# Swaps at a nanobody interface on a DUF4304 domain protein

What is the target? It is a DUF4304 domain-containing protein from Bacteroidota, and the binder is a nanobody, a single antibody domain. Every structure and every ranking here comes from a computer model scoring the interface, and nothing has been measured at the bench.

Target sequence: MGIFDFLKNNSKLTDEKSGKQTLPNKDEMKSHLDSIQREIYHFLKPLGFKKKGRTFNRQTEDGIYQVINIQSGRYEFGDKYVIPGFRENYYGKFTINLGVMVKEIYELESHNKPKDIYQDYDCQIRERLTHLTIKQDHWWTISDDNNKTAKEVIDGLSSHGLDWLDNFENRDKICRNLGDLEGGSPRAKLDVALIELHRDRAKAEKLFQDYYDNIEIKNGHKEYVKGLSDRLGVKLNDRN

Starting nanobody, the first template: EVQLVESGGGLVQAGGSLRLSCVASGISGNSNIDAWYRQPPGNERDWVATIRKGRINYADSVKGRFTVSRDNAKNTLYLQMNSLEPEDTATYYCWDIRRRIWGQGTLVTVSS

In silico complex, binder last:
Amino acid sequence: MGIFDFLKNNSKLTDEKSGKQTLPNKDEMKSHLDSIQREIYHFLKPLGFKKKGRTFNRQTEDGIYQVINIQSGRYEFGDKYVIPGFRENYYGKFTINLGVMVKEIYELESHNKPKDIYQDYDCQIRERLTHLTIKQDHWWTISDDNNKTAKEVIDGLSSHGLDWLDNFENRDKICRNLGDLEGGSPRAKLDVALIELHRDRAKAEKLFQDYYDNIEIKNGHKEYVKGLSDRLGVKLNDRN
Amino acid sequence: EVQLVESGGGLVQAGGSLRLSCVASGISGNSNIDAWYRQPPGNERDWVATIRKGRINYADSVKGRFTVSRDNAKNTLYLQMNSLEPEDTATYYCWDIRRRIWGQGTLVTVSS
Repeated sequence: MGIFDFLKNNSKLTDEKSGKQTLPNKDEMKSHLDSIQREIYHFLKPLGFKKKGRTFNRQTEDGIYQVINIQSGRYEFGDKYVIPGFRENYYGKFTINLGVMVKEIYELESHNKPKDIYQDYDCQIRERLTHLTIKQDHWWTISDDNNKTAKEVIDGLSSHGLDWLDNFENRDKICRNLGDLEGGSPRAKLDVALIELHRDRAKAEKLFQDYYDNIEIKNGHKEYVKGLSDRLGVKLNDRN
Repeated sequence: EVQLVESGGGLVQAGGSLRLSCVASGISGNSNIDAWYRQPPGNERDWVATIRKGRINYADSVKGRFTVSRDNAKNTLYLQMNSLEPEDTATYYCWDIRRRIWGQGTLVTVSS
């Protein structure tokens, strides 16, 4: 018998007495999300994913990690950070992020150290599961219908998410598919150049130069890329 | 429209071996059968082994004893089961992860 049981009982009494019933309390939401995550993990574990917190990783090549993350609307983003019509309060909801971490790009930042589990924000190639399935952002409500919610997530992963991740399972596929990715990271060509640097240097230098030549916004990014090129021993021409 | 059919089950003595097969039938573009599961009598289905995109994973209870393989030309998934133990007694199912479909199952009974 622990504090968890006490909090559950207080939440029920509060809802019944106040007439408020729209959101579970914090412990109930955690319990619901834990249940949903457990079902998702049962689906992912056979595919080689390991779990820590709300994040699943698997390594598909040396230095390549695939990431699936359950992102919940956190309490720290409560009502005071809501921007109506632009940024909504996602408390009591969650969504699914997909990512691919590439070691040689991740480690370009000196503060980035090896982790036991990589998060979605550590990844260079990122997508929202629902952008793949329904072509829009979507957040599931954390409710007592955990089985239906988990099934919807697993359906999306099995029909779209895993195929998307498979396109980035090794450096050959990443370089082929990321370079052609419509609507991807503005930096996709730079990422391909960085991956190719130790695999096909002539190709990497050409991609680096092409990316550099097409930087039109003068906001310091061109200077950053030039500095990076100097650090990596890639000579860039300033013909403009 | 795609059906998965397991075969190769039967009665075997402890320490023995069996090879299970799973074949996809029906009209399908790329039906990749990915995994084996098993359901011991009176229990839920447990994952056994997966082979997908060249990656192979095993449940801890079968590592070193079971081998999953796939013949893409025959669209057939195999499970070689060696050093069988009575606790391996179960109905074995193959599974297509993308389509989320199960086979009909094949019974394996391991006697002491």

Where does the nanobody sit? Residues are counted straight along each chain, not by an antibody numbering scheme. The modelled site on the target joins a greasy patch (Phe43, Pro46, Leu47, Ile154, Leu162) to an acidic stretch (Asp155, Asp163, Asp166, Glu169), with the basic Arg58 close by. In the nanobody, Trp47 of the framework and Thr50 of CDR2 meet the target's Pro46. Arg52, Lys53 and Arg55 of CDR2 face the acids, while Ile97, Arg98 and Arg100 of CDR3 reach both regions.

## Trial 1

What happens with Asn57→Gly in CDR2 plus Ile97→Leu and Arg98→His in CDR3? In the template, Asn57 only grazes the target's Pro46, Leu47 and Gly48, Ile97 rests on Phe43 and Leu47, and Arg98 forms a salt bridge with Asp163.

The trio is far inferior by the score, so the template stays. The model no longer places the nanobody with confidence, leaving no new contacts to read. Weaker pairing with Asp163 is a possible reason, since histidine is mostly uncharged at neutral pH.

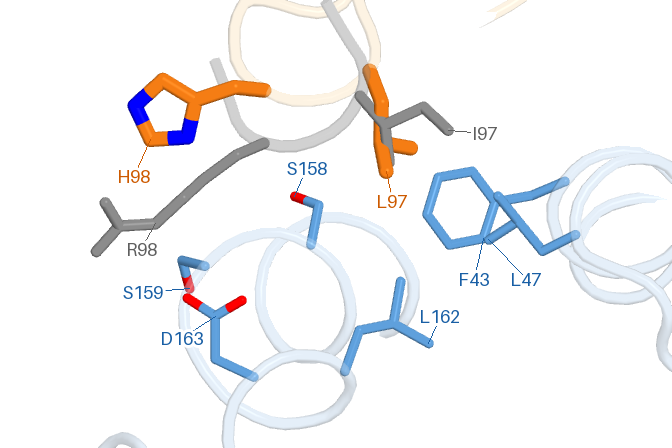
Ile97→Leu and Arg98→His, with the old side chains gray, the new ones orange and target residues including Phe43, Leu47 and Asp163 blue. In every panel, a dashed line is a polar contact in that particular model; the description keeps to bonds found in a majority of the models.

## Trial 2

Can CDR2 take Thr50→Asp together with Arg52→Lys? Thr50's side chain hydrogen-bonds to the backbone of the target's Pro46 and also rests against that residue. Arg52 forms salt bridges with Asp163 and Asp166.

The pair is predicted to bind much more weakly, and the template is unchanged. No trustworthy placement emerges. Lysine keeps the positive charge, but Asp50 adds a negative one to a site already rich in acids, which may count against it.

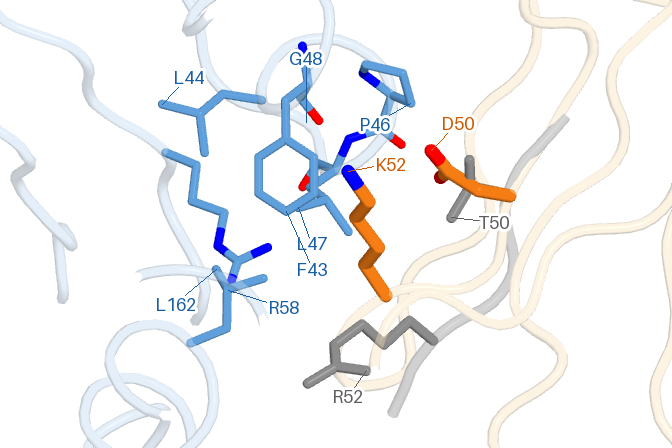
Thr50→Asp and Arg52→Lys, laid onto the earlier design's pose, near the target's Pro46, Leu47 and Leu162.

## Trial 3

What if three arginines change at once: Arg52→His, Arg55→Lys and Arg100→Thr? Arg52 pairs with the target's Asp163 and Asp166. Arg55 pairs with Asp166 and Glu169 and rests on Thr60, though it also lies near the like-charged Arg58. Arg100 pairs with Asp155 and lies against Ile154 and Ser158.

This trio is expected to reduce affinity severely, and it is set aside. The modelled interface dissolves into uncertainty. Histidine at 52 would usually lack the full charge that faces two acids, a likely part of the problem.

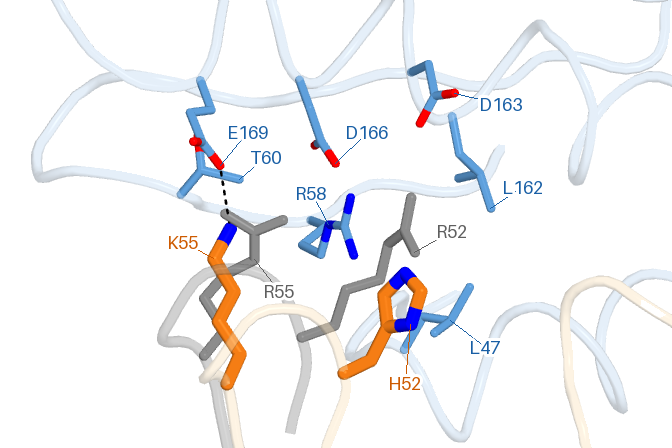
Arg52→His and Arg55→Lys, with the target's Arg58, Asp163, Asp166 and Glu169 among the residues drawn.

## Trial 4

How do Asn57→Asp, Ile97→Phe and Arg98→Tyr fare together? The template's Asn57 makes only marginal contact around the target's Pro46, Ile97 covers Phe43 and Leu47, and Arg98 holds Asp163 by charge.

By the score the combination is far inferior, and the template carries on. Once more the model cannot settle the complex. The swaps remove a positive charge and add a negative one, a poor match for an acidic surface, though the three effects cannot be separated.

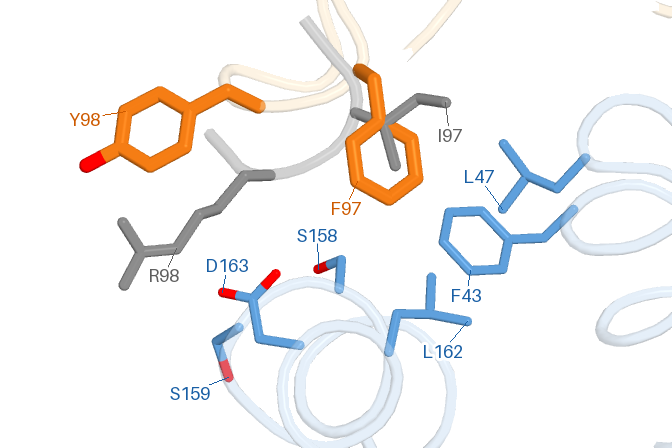
Ile97→Phe and Arg98→Tyr beside the target's Phe43, Leu47 and Asp163.

## Trial 5

Would Arg55→Gly, Asn57→Glu and Arg98→Gly suit the site? Arg55 contributes salt bridges to the target's Asp166 and Glu169, Arg98 contributes one to Asp163, and Asn57 adds little beyond a light touch near Pro46.

The modelled interaction gets much weaker, so none of the three is kept. No confident arrangement survives. Two basic side chains vanish and an acid appears, so repulsion from the target's acids is a reasonable inference.

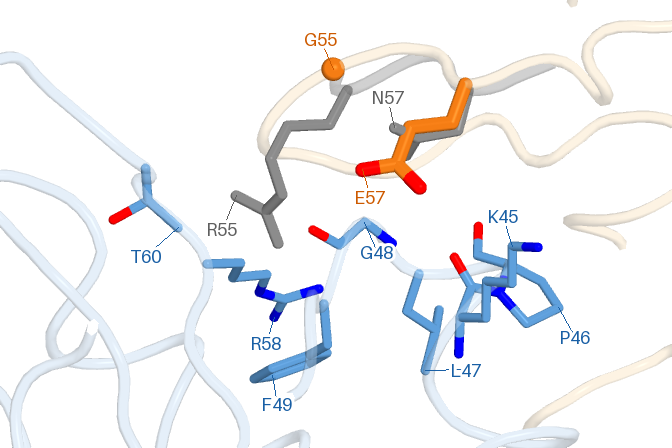
Arg55→Gly and Asn57→Glu, laid onto the earlier design's pose, near the target's Pro46, Arg58 and Thr60.

## Trial 6

What about Arg52→Lys, Asn57→Leu and Arg98→Gly? Here Arg52 bridges to the target's Asp163 and Asp166, Arg98 also pairs with Asp163, and Asn57 sits at the margin by Pro46, Leu47 and Gly48.

A large loss follows: the trio is predicted to bind far more weakly, and the template holds. The placement is again unreliable. Glycine has no side chain to pair with Asp163, which may contribute, but the blame cannot be divided.

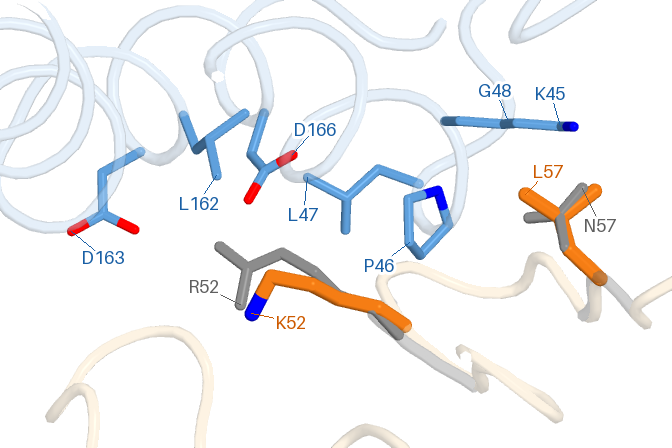
Arg52→Lys and Asn57→Leu, laid onto the earlier design's pose, near the target's Pro46, Asp163 and Asp166.

## Trial 7

What does Ile97→Leu do alone? Ile97 lies against the target's Phe43 and Leu47.

The score is about level with the template's, and the swap is not carried forward. Leu97 meets the same two residues, as expected of two greasy side chains of equal size. This also suggests that Leu97 by itself does not account for the collapse in trial 1.

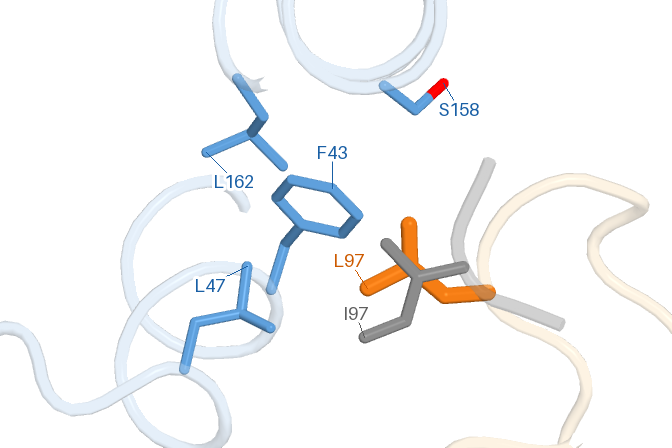
Ile97→Leu, with the target's Phe43, Leu47, Ser158 and Leu162 drawn.

## Trial 8

Can both loops take slightly smaller residues, Thr50→Ser and Ile97→Val? Thr50 holds the target's Pro46 through a side-chain hydrogen bond to its backbone, and Ile97 covers Phe43 and Leu47.

Affinity is expected to fall sharply, and the template remains. Confidence in the pose is lost. Both swaps are conservative and trim a little greasy surface, yet that hardly explains so large a drop, and the contacts offer nothing more.

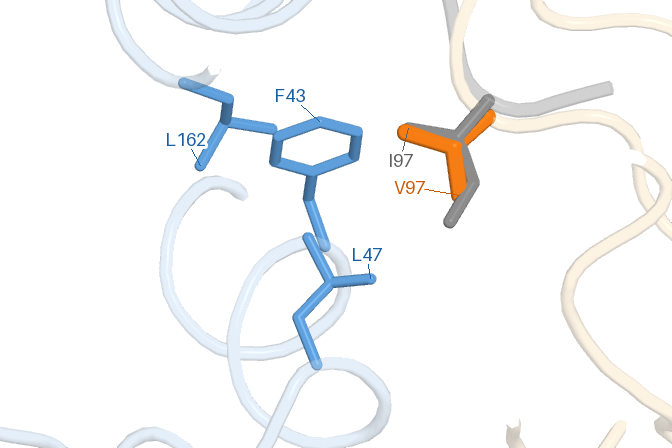
Ile97→Val beside the target's Phe43, Leu47 and Leu162.

## Trial 9

What if Ile97→Leu returns alongside Arg100→Gln? Ile97 meets the target's Phe43 and Leu47, while Arg100 pairs with Asp155 and rests on Ile154 and Ser158.

This pair is superior by the score and becomes the new template. Leu97 now also reaches Ser158 and Leu162, and the nanobody's Trp95 gains contact with Phe43. Gln100 gives up the salt bridge and only skims its old neighbours. Added greasy contact may outweigh that loss. Since Leu97 alone changed nothing in trial 7, Gln100 seems to matter, either directly or in combination.

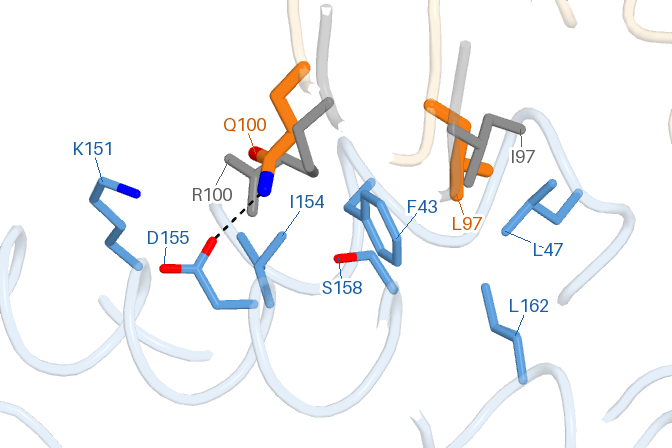
Ile97→Leu and Arg100→Gln, with the target's Phe43, Leu47, Asp155 and Leu162 among the residues drawn.

## Trial 10

Could CDR2 turn greasier through Thr50→Val and Arg52→Ile? Thr50 hydrogen-bonds to the backbone of the target's Pro46. Arg52 pairs with Asp163 and Asp166 while lying near the like-charged Arg58.

The modelled interaction becomes much weaker, and the template from trial 9 stands. The model finds no dependable pose. Valine's side chain cannot hydrogen-bond and isoleucine cannot pair with acids, so lost polar contacts are a plausible cause.

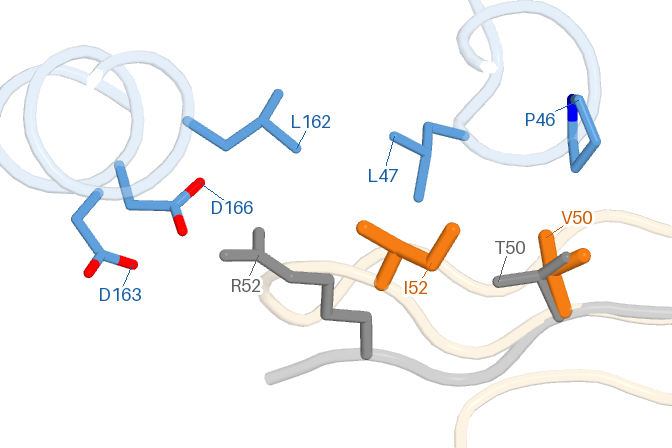
Thr50→Val and Arg52→Ile, laid onto the earlier design's pose, near the target's Pro46, Asp163 and Asp166.

## Trial 11

Do residues away from the target matter? Asn32→Ser and Asp34→Met change CDR1, and Gly54→Thr changes CDR2. None of the old residues has a steady contact with the target.

The trio is predicted to bind more tightly and joins the template. The new residues do not touch the target steadily either, but others shift: Ile33 meets Phe43, Arg52 reaches Leu47 and moves out of Arg58's range, and Leu97 gains Pro46. Trp95 loses Phe43, and Leu97 loses Ser158. Any benefit is presumably indirect, perhaps through less like-charge repulsion at Arg52.

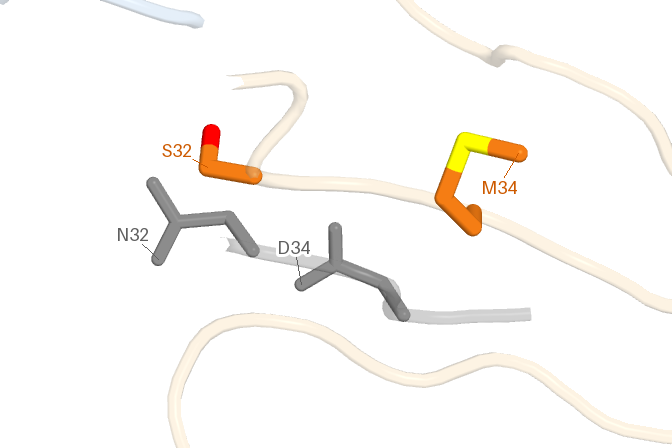
Asn32→Ser and Asp34→Met, with no target residue close enough to be drawn.

## Trial 12

What does Gly29→Ile in CDR1 bring? Gly29 has no steady contact with the target.

The swap is expected to enhance affinity, and Ile29 is carried forward. It makes no steady contact either, and no others are seen to change, so the contacts do not explain the gain.

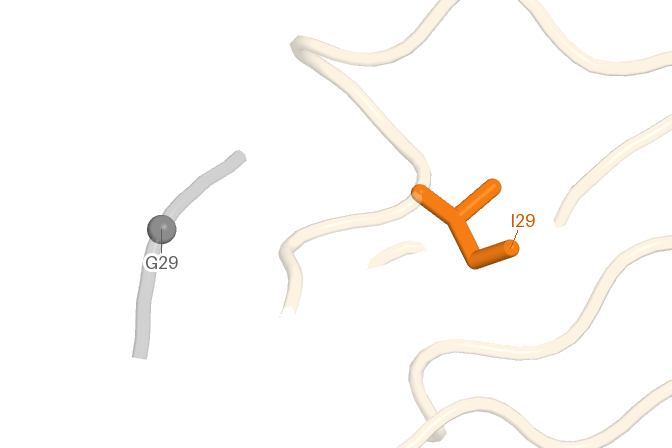
Gly29→Ile, with the old binder laid onto the new pose and no target residue close enough to be drawn.

## Trial 13

How does the template respond to Lys53→Val, Arg55→Ile and Arg98→Lys? Lys53 now pairs with the target's Asp163 and Asp166. Arg55 pairs with Glu169 near the like-charged Arg58, and Arg98 rests on Ser158.

By the score, this version is far inferior, and it is dropped. No firm pose is left. Two greasy residues replace charged partners of the target's acids, which is the likeliest weakness.

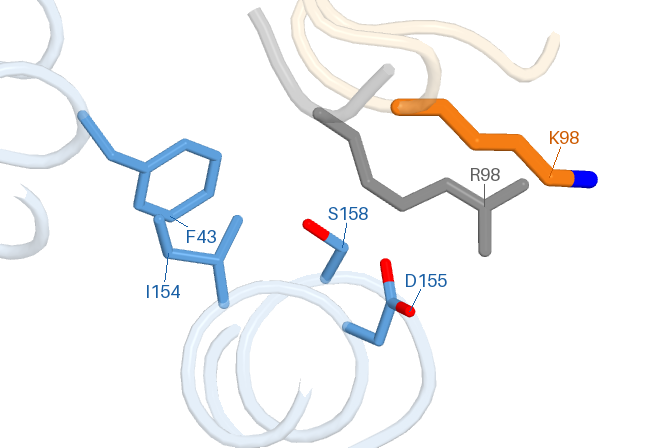
Arg98→Lys, laid onto the earlier design's pose, near the target's Phe43, Ile154, Asp155 and Ser158.

## Trial 14

What follows from Lys53→Ser, Arg55→Lys and Leu97→Trp? Lys53 pairs with the target's Asp163 and Asp166, Arg55 pairs with Glu169, and Leu97 nestles among Phe43, Pro46 and Leu47.

Predicted binding is much weaker, so the template is retained. This time a pose is visible, but it has shifted. Ser53 has no steady contact, Lys55 pairs with Asp166 and Glu169, and Trp97 lies on His42, Phe43 and Ile154. Ile33 gains Ser158, while the side chains of Arg52 and Asn57 hydrogen-bond to the backbones of Leu162 and Pro46. Thr50 loses its bond to Pro46, and Arg98 leaves Ser158. Tryptophan's bulk may force the move.

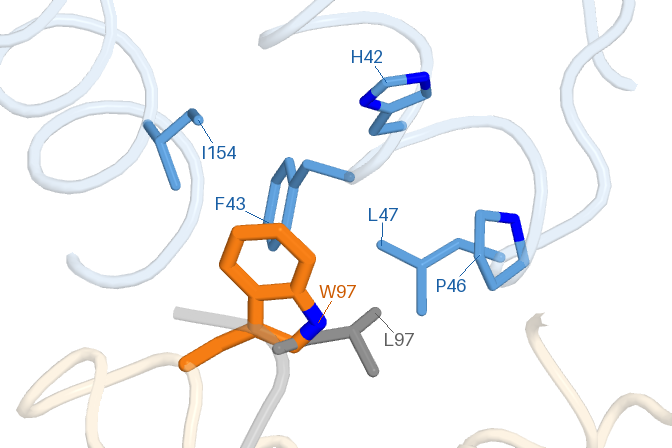
Leu97→Trp, with the target's His42, Phe43, Pro46, Leu47 and Ile154 drawn.

## Trial 15

What do Ser28→Leu and Asn30→Glu in CDR1 do alongside Arg98→Ala in CDR3? Ser28 and Asn30 have no steady contact with the target, and Arg98 rests on Ser158.

The modelled interaction gets stronger, and all three swaps enter the template. Leu28 and Glu30 remain without steady contacts, while the backbone of Ala98 hydrogen-bonds to Lys151. Removing a positive side chain close to that lysine may help, but the share of each swap is unknown.

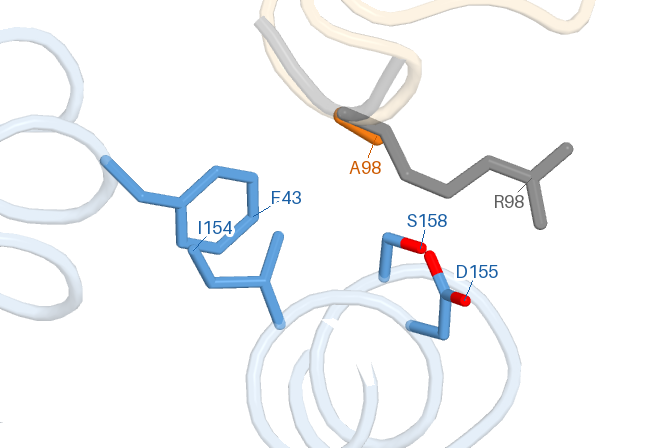
Arg98→Ala, with the target's Phe43, Ile154, Asp155 and Ser158 drawn.

## Trial 16

Is there room for large side chains in Thr50→Trp, Asn57→Gln and Arg99→Trp? Thr50 hydrogen-bonds to the backbone of the target's Pro46 and rests on it, Asn57 brushes the same area, and Arg99 comes only marginally near Lys151.

The answer is a steep drop: the trio is inferior by a wide margin, and the template survives. The pose cannot be trusted. Tryptophan is far larger than threonine, so crowding against Pro46 is one possible reason.

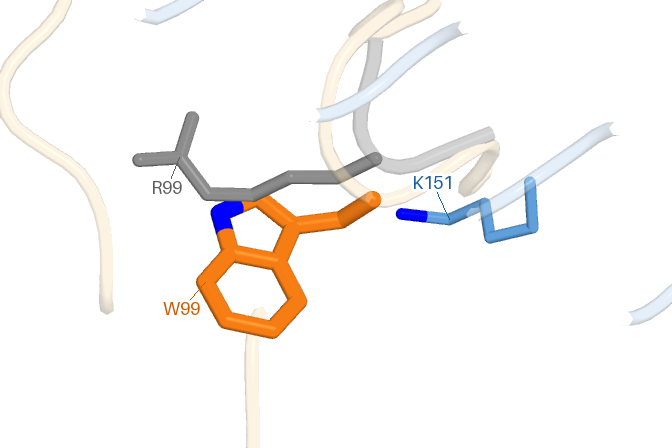
Arg99→Trp, laid onto the earlier design's pose, near the target's Lys151.

## Trial 17

What about Ile33→Val, Arg52→Leu and Arg99→Ala? Ile33 covers the target's Phe43, Arg52 rests on Leu47 and Leu162 while pairing with Asp163 and Asp166, and Arg99 barely meets Lys151.

Affinity is expected to drop heavily, and the swaps are rejected. Confidence in the complex disappears. Leucine could keep greasy contact but not the charge pairing, a probable factor.

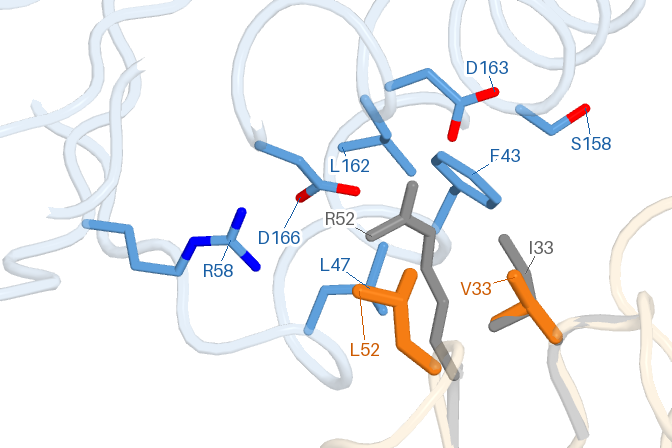
Ile33→Val and Arg52→Leu, laid onto the earlier design's pose, near the target's Phe43, Leu47, Asp163 and Asp166.

## Which design leads, and what does this target want?

The template from trial 15 is the overall best, predicted to bind far more tightly than the start.

Final nanobody: EVQLVESGGGLVQAGGSLRLSCVASGILIESSIMAWYRQPPGNERDWVATIRKTRINYADSVKGRFTVSRDNAKNTLYLQMNSLEPEDTATYYCWDLARQIWGQGTLVTVSS

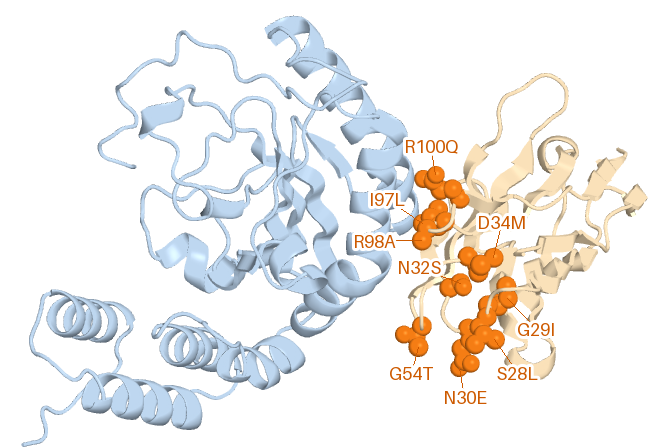
The whole final complex, with the target pale blue, the binder pale orange and the side chains that differ from the start as orange spheres.

What do the predictions favor? At position 52 they favor arginine, which meets both greasy and acidic target residues; lysine, histidine, isoleucine and leucine all came with collapses. Lys53 and Arg55 supply further positive charge, and trials replacing them also failed. At position 50, threonine suits Pro46, and no replacement held up. Each of these swaps had companions, so the evidence is suggestive, not proof.

At 97, a mid-sized greasy residue fits: leucine matches isoleucine alone, while trials with valine, phenylalanine or tryptophan fell. Ile33 and Trp47 add greasy contact. Arginine is not essential at 98 or 100, since alanine and glutamine there belong to the best design, but other replacements at those positions failed in company. Asn57 touches little, yet every trial changing it failed, so it is safer left alone.

What should be avoided? Mainly, stripping positive charge from CDR2 or adding acids where it faces the target's acids. CDR1 swaps without steady contacts can still accompany gains, for reasons the contacts leave open.